# Side-chain replacements in a minibinder against RNA-free ribonuclease P

The target is RNA-free ribonuclease P from *Nitrosococcus oceani*.

Target sequence: MERFILDTSVFTNPDTFNQFARDAVEATRIFLQLARRADAEFFIPGSVYEEFRLMKDLASLGGDFESVVKIRSPRRYSLTIPSEFLYELIHEVRHRIDRGLRIAEEHARMAAQPGTVADQGALITRLRERYRETLRRGIVDSREDIDVLLLAYELDGVLLSADEGLRKWADKVGVKIILPQHLRRVLENLTSCSRPQK

Starting binder sequence: MKSRLERLLEKSSGEEVKDYGKEELKKRKFVVFILDENGEVKLIEATYDEAEEILEKYPDKKVGVISRPNKNAEEEAKLYLKLGLLEDYFED

Here is the predicted structure of the unmutated complex.
Amino acid sequence: MERFILDTSVFTNPDTFNQFARDAVEATRIFLQLARRADAEFFIPGSVYEEFRLMKDLASLGGDFESVVKIRSPRRYSLTIPSEFLYELIHEVRHRIDRGLRIAEEHARMAAQPGTVADQGALITRLRERYRETLRRGIVDSREDIDVLLLAYELDGVLLSADEGLRKWADKVGVKIILPQHLRRVLENLTSCSRPQK
Amino acid sequence: MKSRLERLLEKSSGEEVKDYGKEELKKRKFVVFILDENGEVKLIEATYDEAEEILEKYPDKKVGVISRPNKNAEEEAKLYLKLGLLEDYFED
């Protein structure tokens, strides 16, 4: 029995949910109908489910959602992963530290230039935005992304993600990947019953 | 200039081949899948060099390639075949 790990983009990104319906709520409803009948299990990390619950138009489906999709976070204390994951994480962190320094140097030079010193507030805001873009993305800074990846690894499951960064990490640690735009076809293939033989 | 194998691998992985490194590719196992005249898919386990030979041998066949660094590519190819997804990885 295949195990699928979901993130919120399956339900919130039109590029993904349009395979089910044009409206996000109706698309989610159709997903749940197909998933309930599929010979598969569906999982979502607790951190991702909390994000889903904050979406007002989707929150009304909570009871039906929980009857189909299992809420489960990875077992962080007992899970083992390839050491390559650690080396790649360190490499990414070092790259971001270097980039962050360059952003700080750029803004320090801007602050020293004639005609720019007068508005420290705007310069600090710009610095913070650039710094966030560099340091506050992906599994280095996203609990949701690392939970999805590690849960898929723990369950020997299939990750449903179109995020290039997360897909690269899944490939490095050996997590199976399916693009979310295929999800409806996958569900229909898993609910395709042989007609009963006489 | 990218070889046929490199283009097919990029299609199935979503990454450029240069991200893998040539030395690592030579150590990996590949699954070549070939659509035959009957509409059936054949899965062939291959080394890098064997995959290149297979692709050169069948220039006019519909083919695809899957390889993963930390998983048996045969398991993933069989899953994709079961789920009806393998068609998306065949060469145009």

Every structure and every effect on binding described here is predicted by computation rather than measured.

## K71T/L83Q

The first mutant replaces binder K71, which forms a salt bridge with target D156 and lies against G174, and binder L83 in helix 4, which contacts target V186 and L190 and hydrogen-bonds through its backbone to N189. Predicted association is disfavored relative to the parent sequence, the best design so far. No reliable pose emerges. Losing either the charge pair or the hydrophobic contact could be responsible.

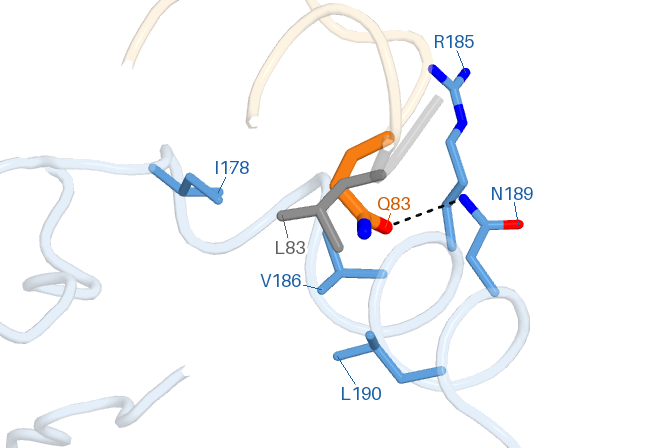
L83Q is shown with the old side chain gray, the new one orange, and target residues, including V186, N189 and L190, blue. These views use one predicted model apiece and draw its polar contacts as dashes; only those that persist from model to model count as bonds in the text.

## R68E

Binder R68, on strand 3, forms a salt bridge with target D171, and R68E reverses its charge. This mutant is predicted to bind about as well as the parent sequence, which is retained. Its placement is uncertain, but the salt bridge appears dispensable in this background.

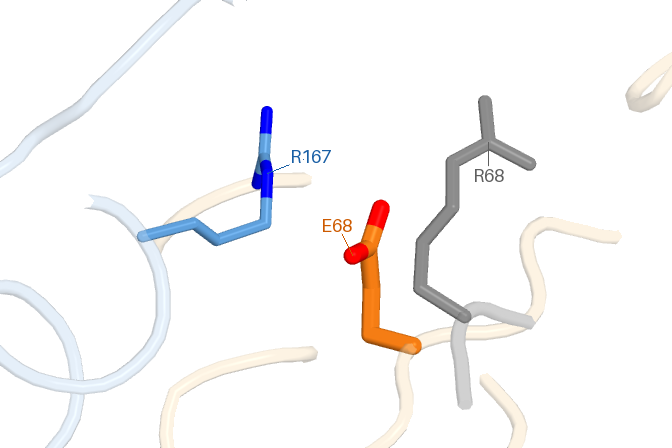
R68E is shown with target R167, the old binder overlaid on the new pose.

## G84D

G84D places aspartate at a binder loop glycine that only grazes target R185 and N189. The replacement is expected to be detrimental to binding and is dropped. No dependable pose is obtained. The loop may need glycine's small size or backbone freedom.

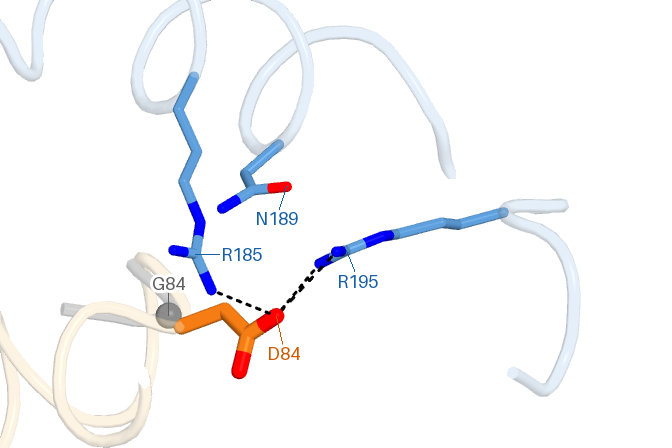
G84D is shown with target R185, N189 and R195.

## Y80I/L85Q

Binder Y80, in helix 4, hydrogen-bonds to the backbone of target I177, while binder L85, in helix 5, rests against target I178, H182 and V186. The Y80I/L85Q mutant underperforms the parent sequence in the prediction and cannot be placed reliably. Isoleucine lacks the tyrosine hydroxyl and glutamine brings polarity to a largely nonpolar patch, so either could contribute.

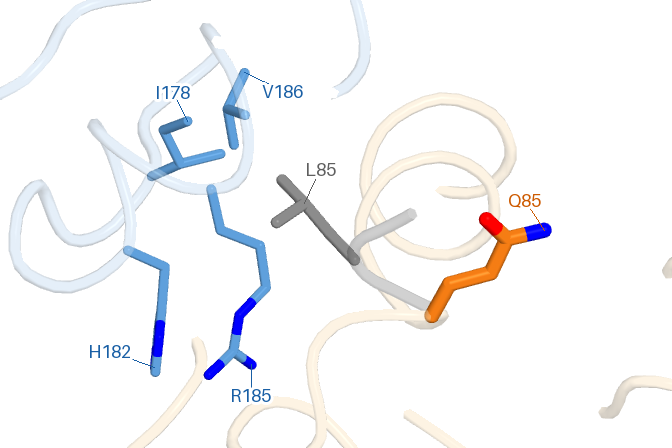
L85Q is shown with target I178, H182, R185 and V186.

## L79N

L79N puts a small amide in binder helix 4, where leucine lies against target E2 and K176. Predicted affinity is lower than for the parent sequence, and the new contacts are unresolved. Although both target residues are charged, their side chains contain methylene groups, which may favor a nonpolar neighbor.

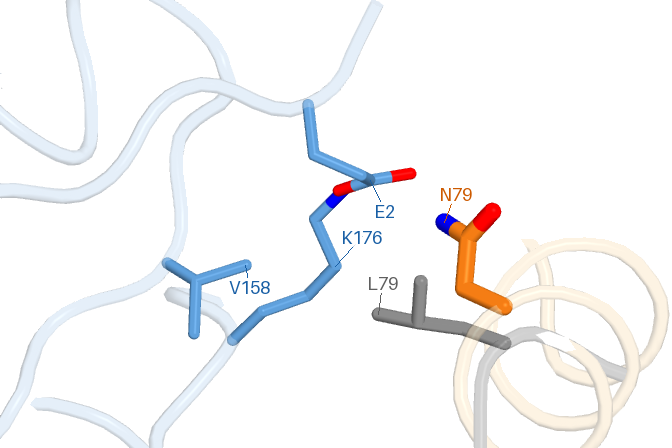
L79N is shown with target E2, V158 and K176.

## Y20K

Y20K introduces a positive charge at a binder loop position with no persistent target contact. Computed association is on par with the parent sequence, which stays in place. The pose is uncertain, but the result fits a position that contributes little to the interface.

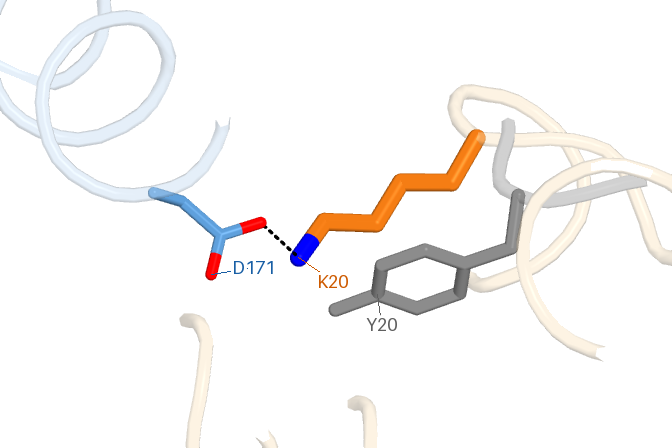
Y20K is shown with target D171.

## N70F

Binder loop residue N70 hydrogen-bonds to the backbone of target K172. The N70F mutant is predicted to bind about equally well and is not adopted. In a shifted pose, the ring lies across target D171, K172, V173 and G174, while binder R68 and K71 lose their salt bridges and binder L85 leaves target V186. These gains and losses may cancel.

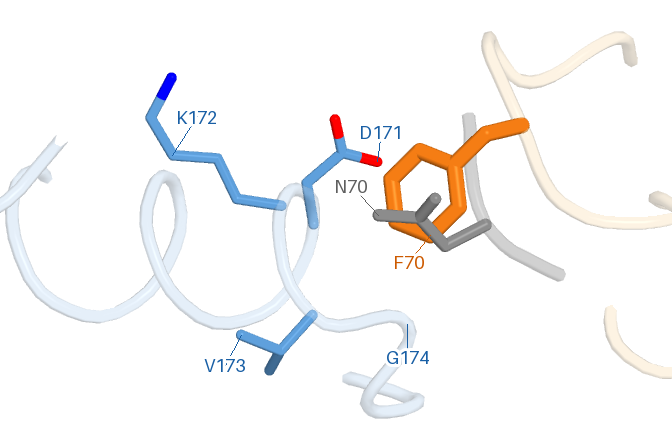
N70F is shown with target D171, K172, V173 and G174.

## L43A

L43A shortens a side chain on binder strand 2 that has no lasting target contact. It is expected to be neutral for binding and is not kept. Alanine makes no steady contact either, but the pose moves. Binder E15 and R28 gain salt bridges to target K168 and D171, respectively, perhaps offset by E15 approaching acidic target E164 and binder K71 losing its contacts.

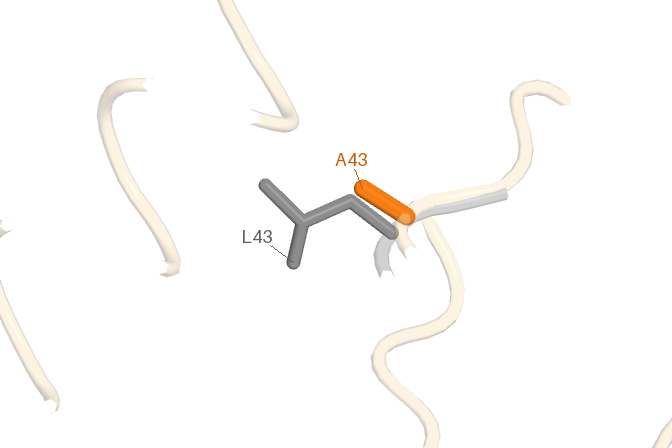
L43A is shown with the old binder overlaid on the new pose and no target residue close enough to draw.

## G84T

G84T introduces a branched, uncharged side chain at the binder glycine that brushes target R185 and N189. The mutant is predicted to underperform the parent sequence and has no trustworthy pose. Since aspartate is also disfavored, crowding or backbone strain is a likelier cause than charge.

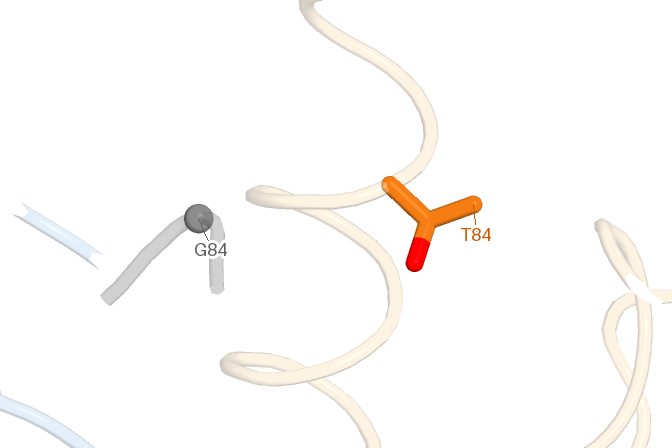
G84T is shown with the old binder overlaid on the new pose and no target residue in drawing range.

## L79Y

L79Y substitutes an aromatic ring for the binder leucine beside target E2 and K176. Computed affinity is lower than for the parent sequence, and no clear arrangement emerges. With both asparagine and tyrosine disfavored, the site may prefer leucine's aliphatic shape.

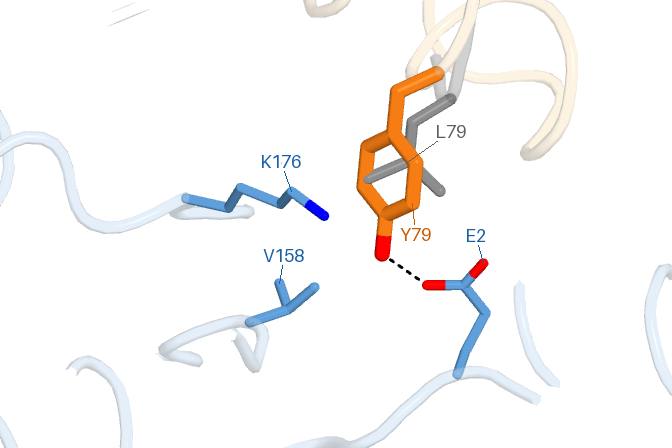
L79Y is shown with target E2, V158 and K176.

## L83W

L83W enlarges the binder residue that sits against target V186 and L190. Predicted association is probably disfavored relative to the parent sequence. The mutant cannot be positioned with confidence, but tryptophan may be too bulky for this patch despite being hydrophobic.

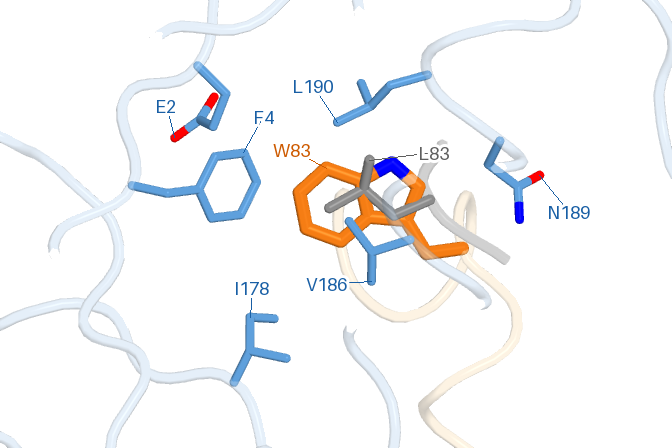
L83W is shown with target residues including I178, V186 and L190.

## L79N/L85T

This mutant puts polar residues at binder L79, which touches target E2 and K176, and binder L85, which touches target I178, H182 and V186. It is predicted to bind worse than the parent sequence, and its pose is unresolved. L79N is unfavorable alone, so the result establishes no separate cost for L85T.

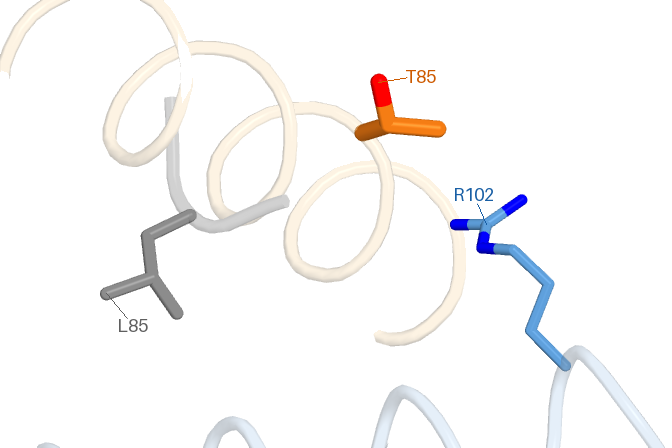
L85T is shown with target R102, the old binder overlaid on the new pose.

## Y20H/L79K

Y20H alters a binder loop residue without steady contacts, and L79K charges the position facing target E2 and K176. The pair is expected to be detrimental to binding, so the starting design remains the parent sequence. No reliable contacts can be assigned. L79K is the likelier cause, given the single replacements at both positions, although it is not isolated here.

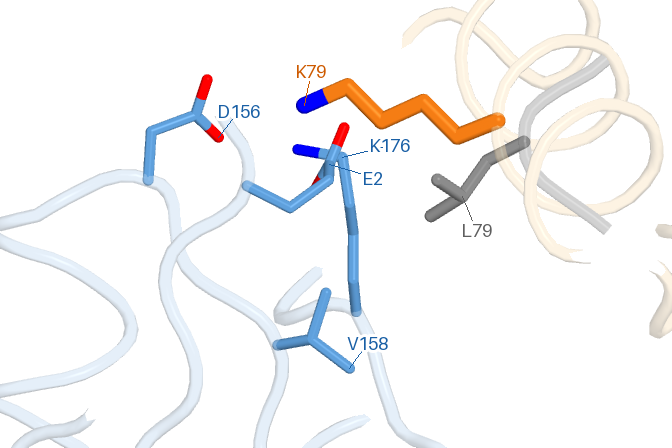
L79K is shown with target E2, D156, V158 and K176.

## P69L

P69L replaces a binder loop proline that leans on target D171. The mutant is predicted to outperform the parent sequence by a large margin and takes its place.

The pose shifts, and the backbone of L69 hydrogen-bonds to target D171. Binder R28 takes over from R68 in the salt bridge to D171, binder E76 gains a hydrogen bond to the backbone of target I177, and binder E15 approaches the like-charged target E164. Proline has no amide hydrogen to donate and restricts the chain, so the benefit may come more from removing it than from adding leucine.

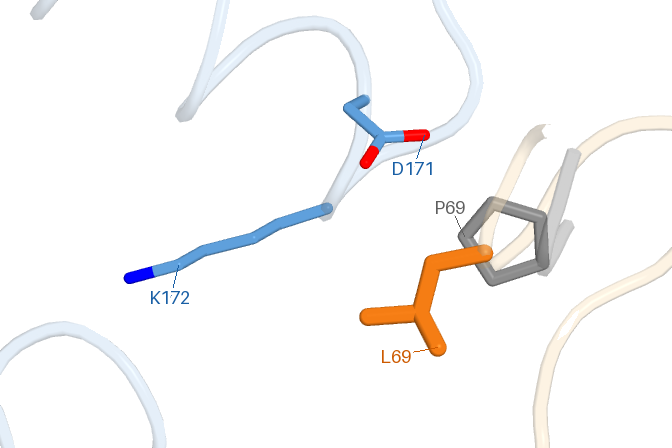
P69L is shown with target D171 and K172.

## E15K/L69A/N70Y

Three binder loop residues change together. In the parent sequence, E15 pairs with target K168 but lies near target E164, L69 bonds through its backbone to target D171, and N70 touches target G174. Predicted affinity is slightly higher, and all three replacements are carried forward.

Binder A69 keeps the backbone bond and nestles against D171, suggesting that the bond does not require leucine. Binder Y70 covers target P82, V173 and G174, while binder K15 has no steady contact. Elsewhere, binder E75 loses a salt bridge to target K176 and binder E24 nears the like-charged D171. No single replacement can be credited.

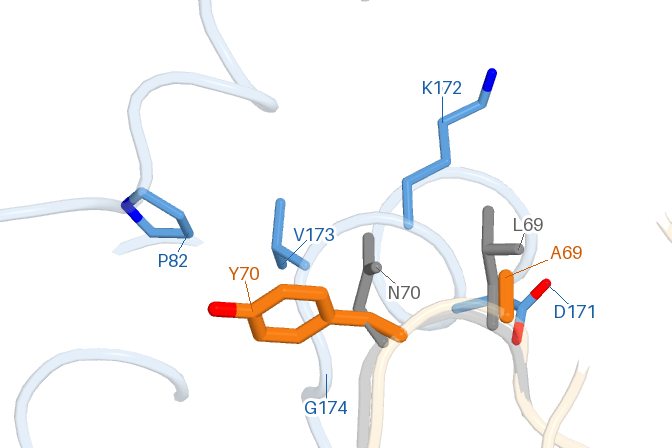
N70Y and L69A are shown with target P82 and D171 through G174.

## S12L/K29R

Neither binder S12, in helix 1, nor K29, on strand 1, touches the target consistently. For S12L/K29R, predicted association is probably disfavored, and the parent sequence stands. The new residues also lack steady contacts. Binder Y70 loses target V173, while binder D19 approaches target E164 and pairs with target K168, but these changes do not clearly explain the result.

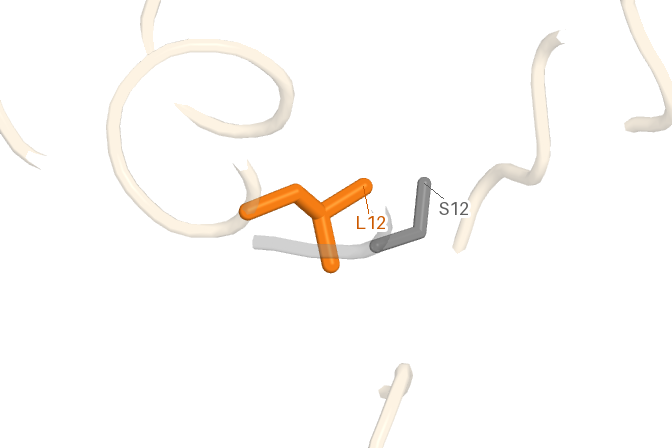
S12L is shown with no target residue near enough to draw.

## Y70F/E76L

Y70F removes the hydroxyl from the binder ring lying on target P82, V173 and G174. E76L replaces a glutamate in binder helix 4 that contacts target K176 and hydrogen-bonds to the backbone of I177. The mutant is predicted to bind better and becomes the parent sequence.

Binder F70 only skims the target, and L76 keeps the K176 contact without the hydrogen bond. Binder R68 regains its salt bridge to target D171 and bonds to the backbone of A170, while binder L79 reaches target V158. The gain may reflect better seating of these neighbors, and cannot be assigned to either replacement alone.

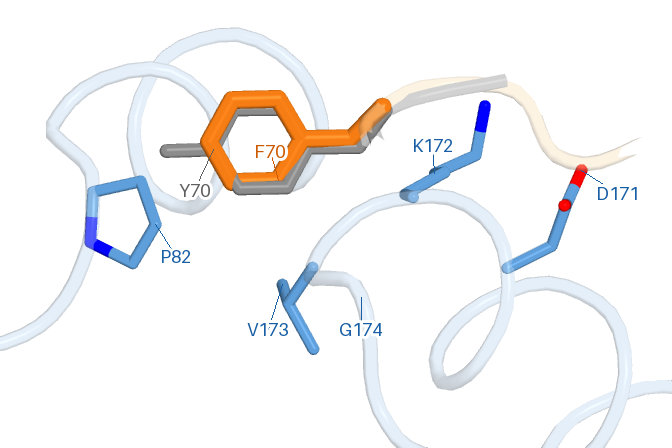
Y70F is shown with target P82 and D171 through G174.

## R28Y/G84D

Binder loop residue R28 forms a salt bridge with target D171, and binder G84 lightly touches target R185 and N189. R28Y/G84D is expected to be detrimental to binding and is not retained.

Binder D84 makes a salt bridge and a backbone hydrogen bond with target R185, but binder Y28 only grazes target D171 and K172. Binder A69 loses its hold on D171, and R68 its bond to target A170. Disruption around D171 may outweigh the new contacts, or losing glycine may carry its own cost, as the single replacements suggest.

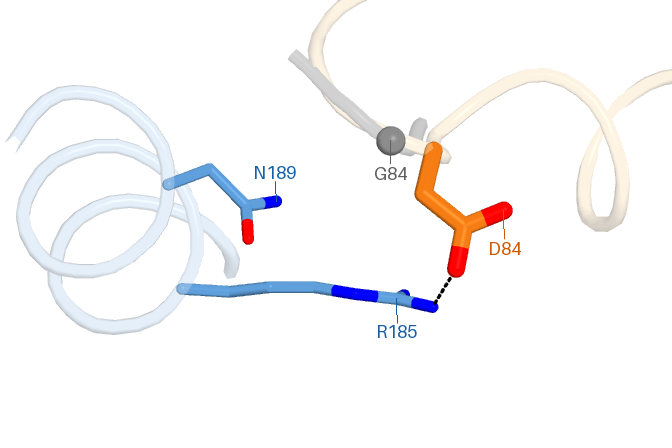
G84D is shown with target R185 and N189.

## The resulting design and what the target favors

The best design carries E15K/P69A/N70F/E76L relative to the start. It is predicted to bind far better, with moderate confidence in the modelled interface.

Final binder sequence: MKSRLERLLEKSSGKEVKDYGKEELKKRKFVVFILDENGEVKLIEATYDEAEEILEKYPDKKVGVISRAFKNAEELAKLYLKLGLLEDYFED

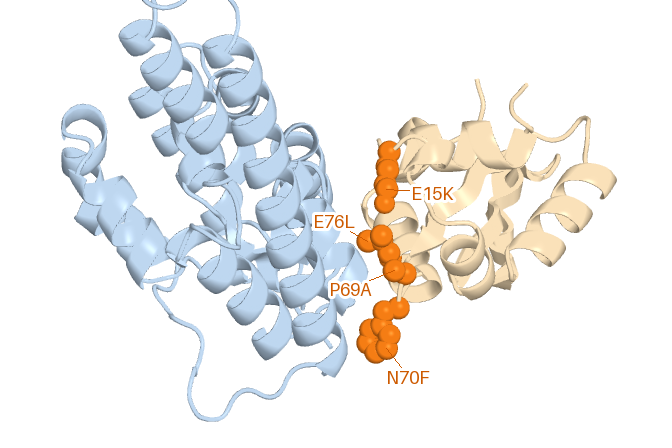
The whole complex is shown with the target pale blue, the binder pale orange, and side chains that differ from the start as orange spheres.

The predictions favor medium-sized aliphatic side chains on binder helices 4 and 5: L79 against target E2 and V158, L83 against V186 and L190, and L85 against I178, H182 and V186. The evidence is clearest for L79, whereas L85 changes only in combinations. Around them, binder L76 lies on target K176, binder Y80 bonds to the backbone of target I177, and the untested binder D88 engages target H182 and R185.

Near target D171, the predictions favor a free backbone amide at binder position 69, which leucine or alanine can supply. In the best design, binder R28 and R68 add positive charge there, although R68 appears dispensable in the starting pose. An aromatic ring at binder position 70 is tolerated, with no demonstrated benefit of its own.

The predictions argue against proline at binder position 69, polar or bulky aromatic replacements of the interface leucines, and aspartate or threonine in place of G84.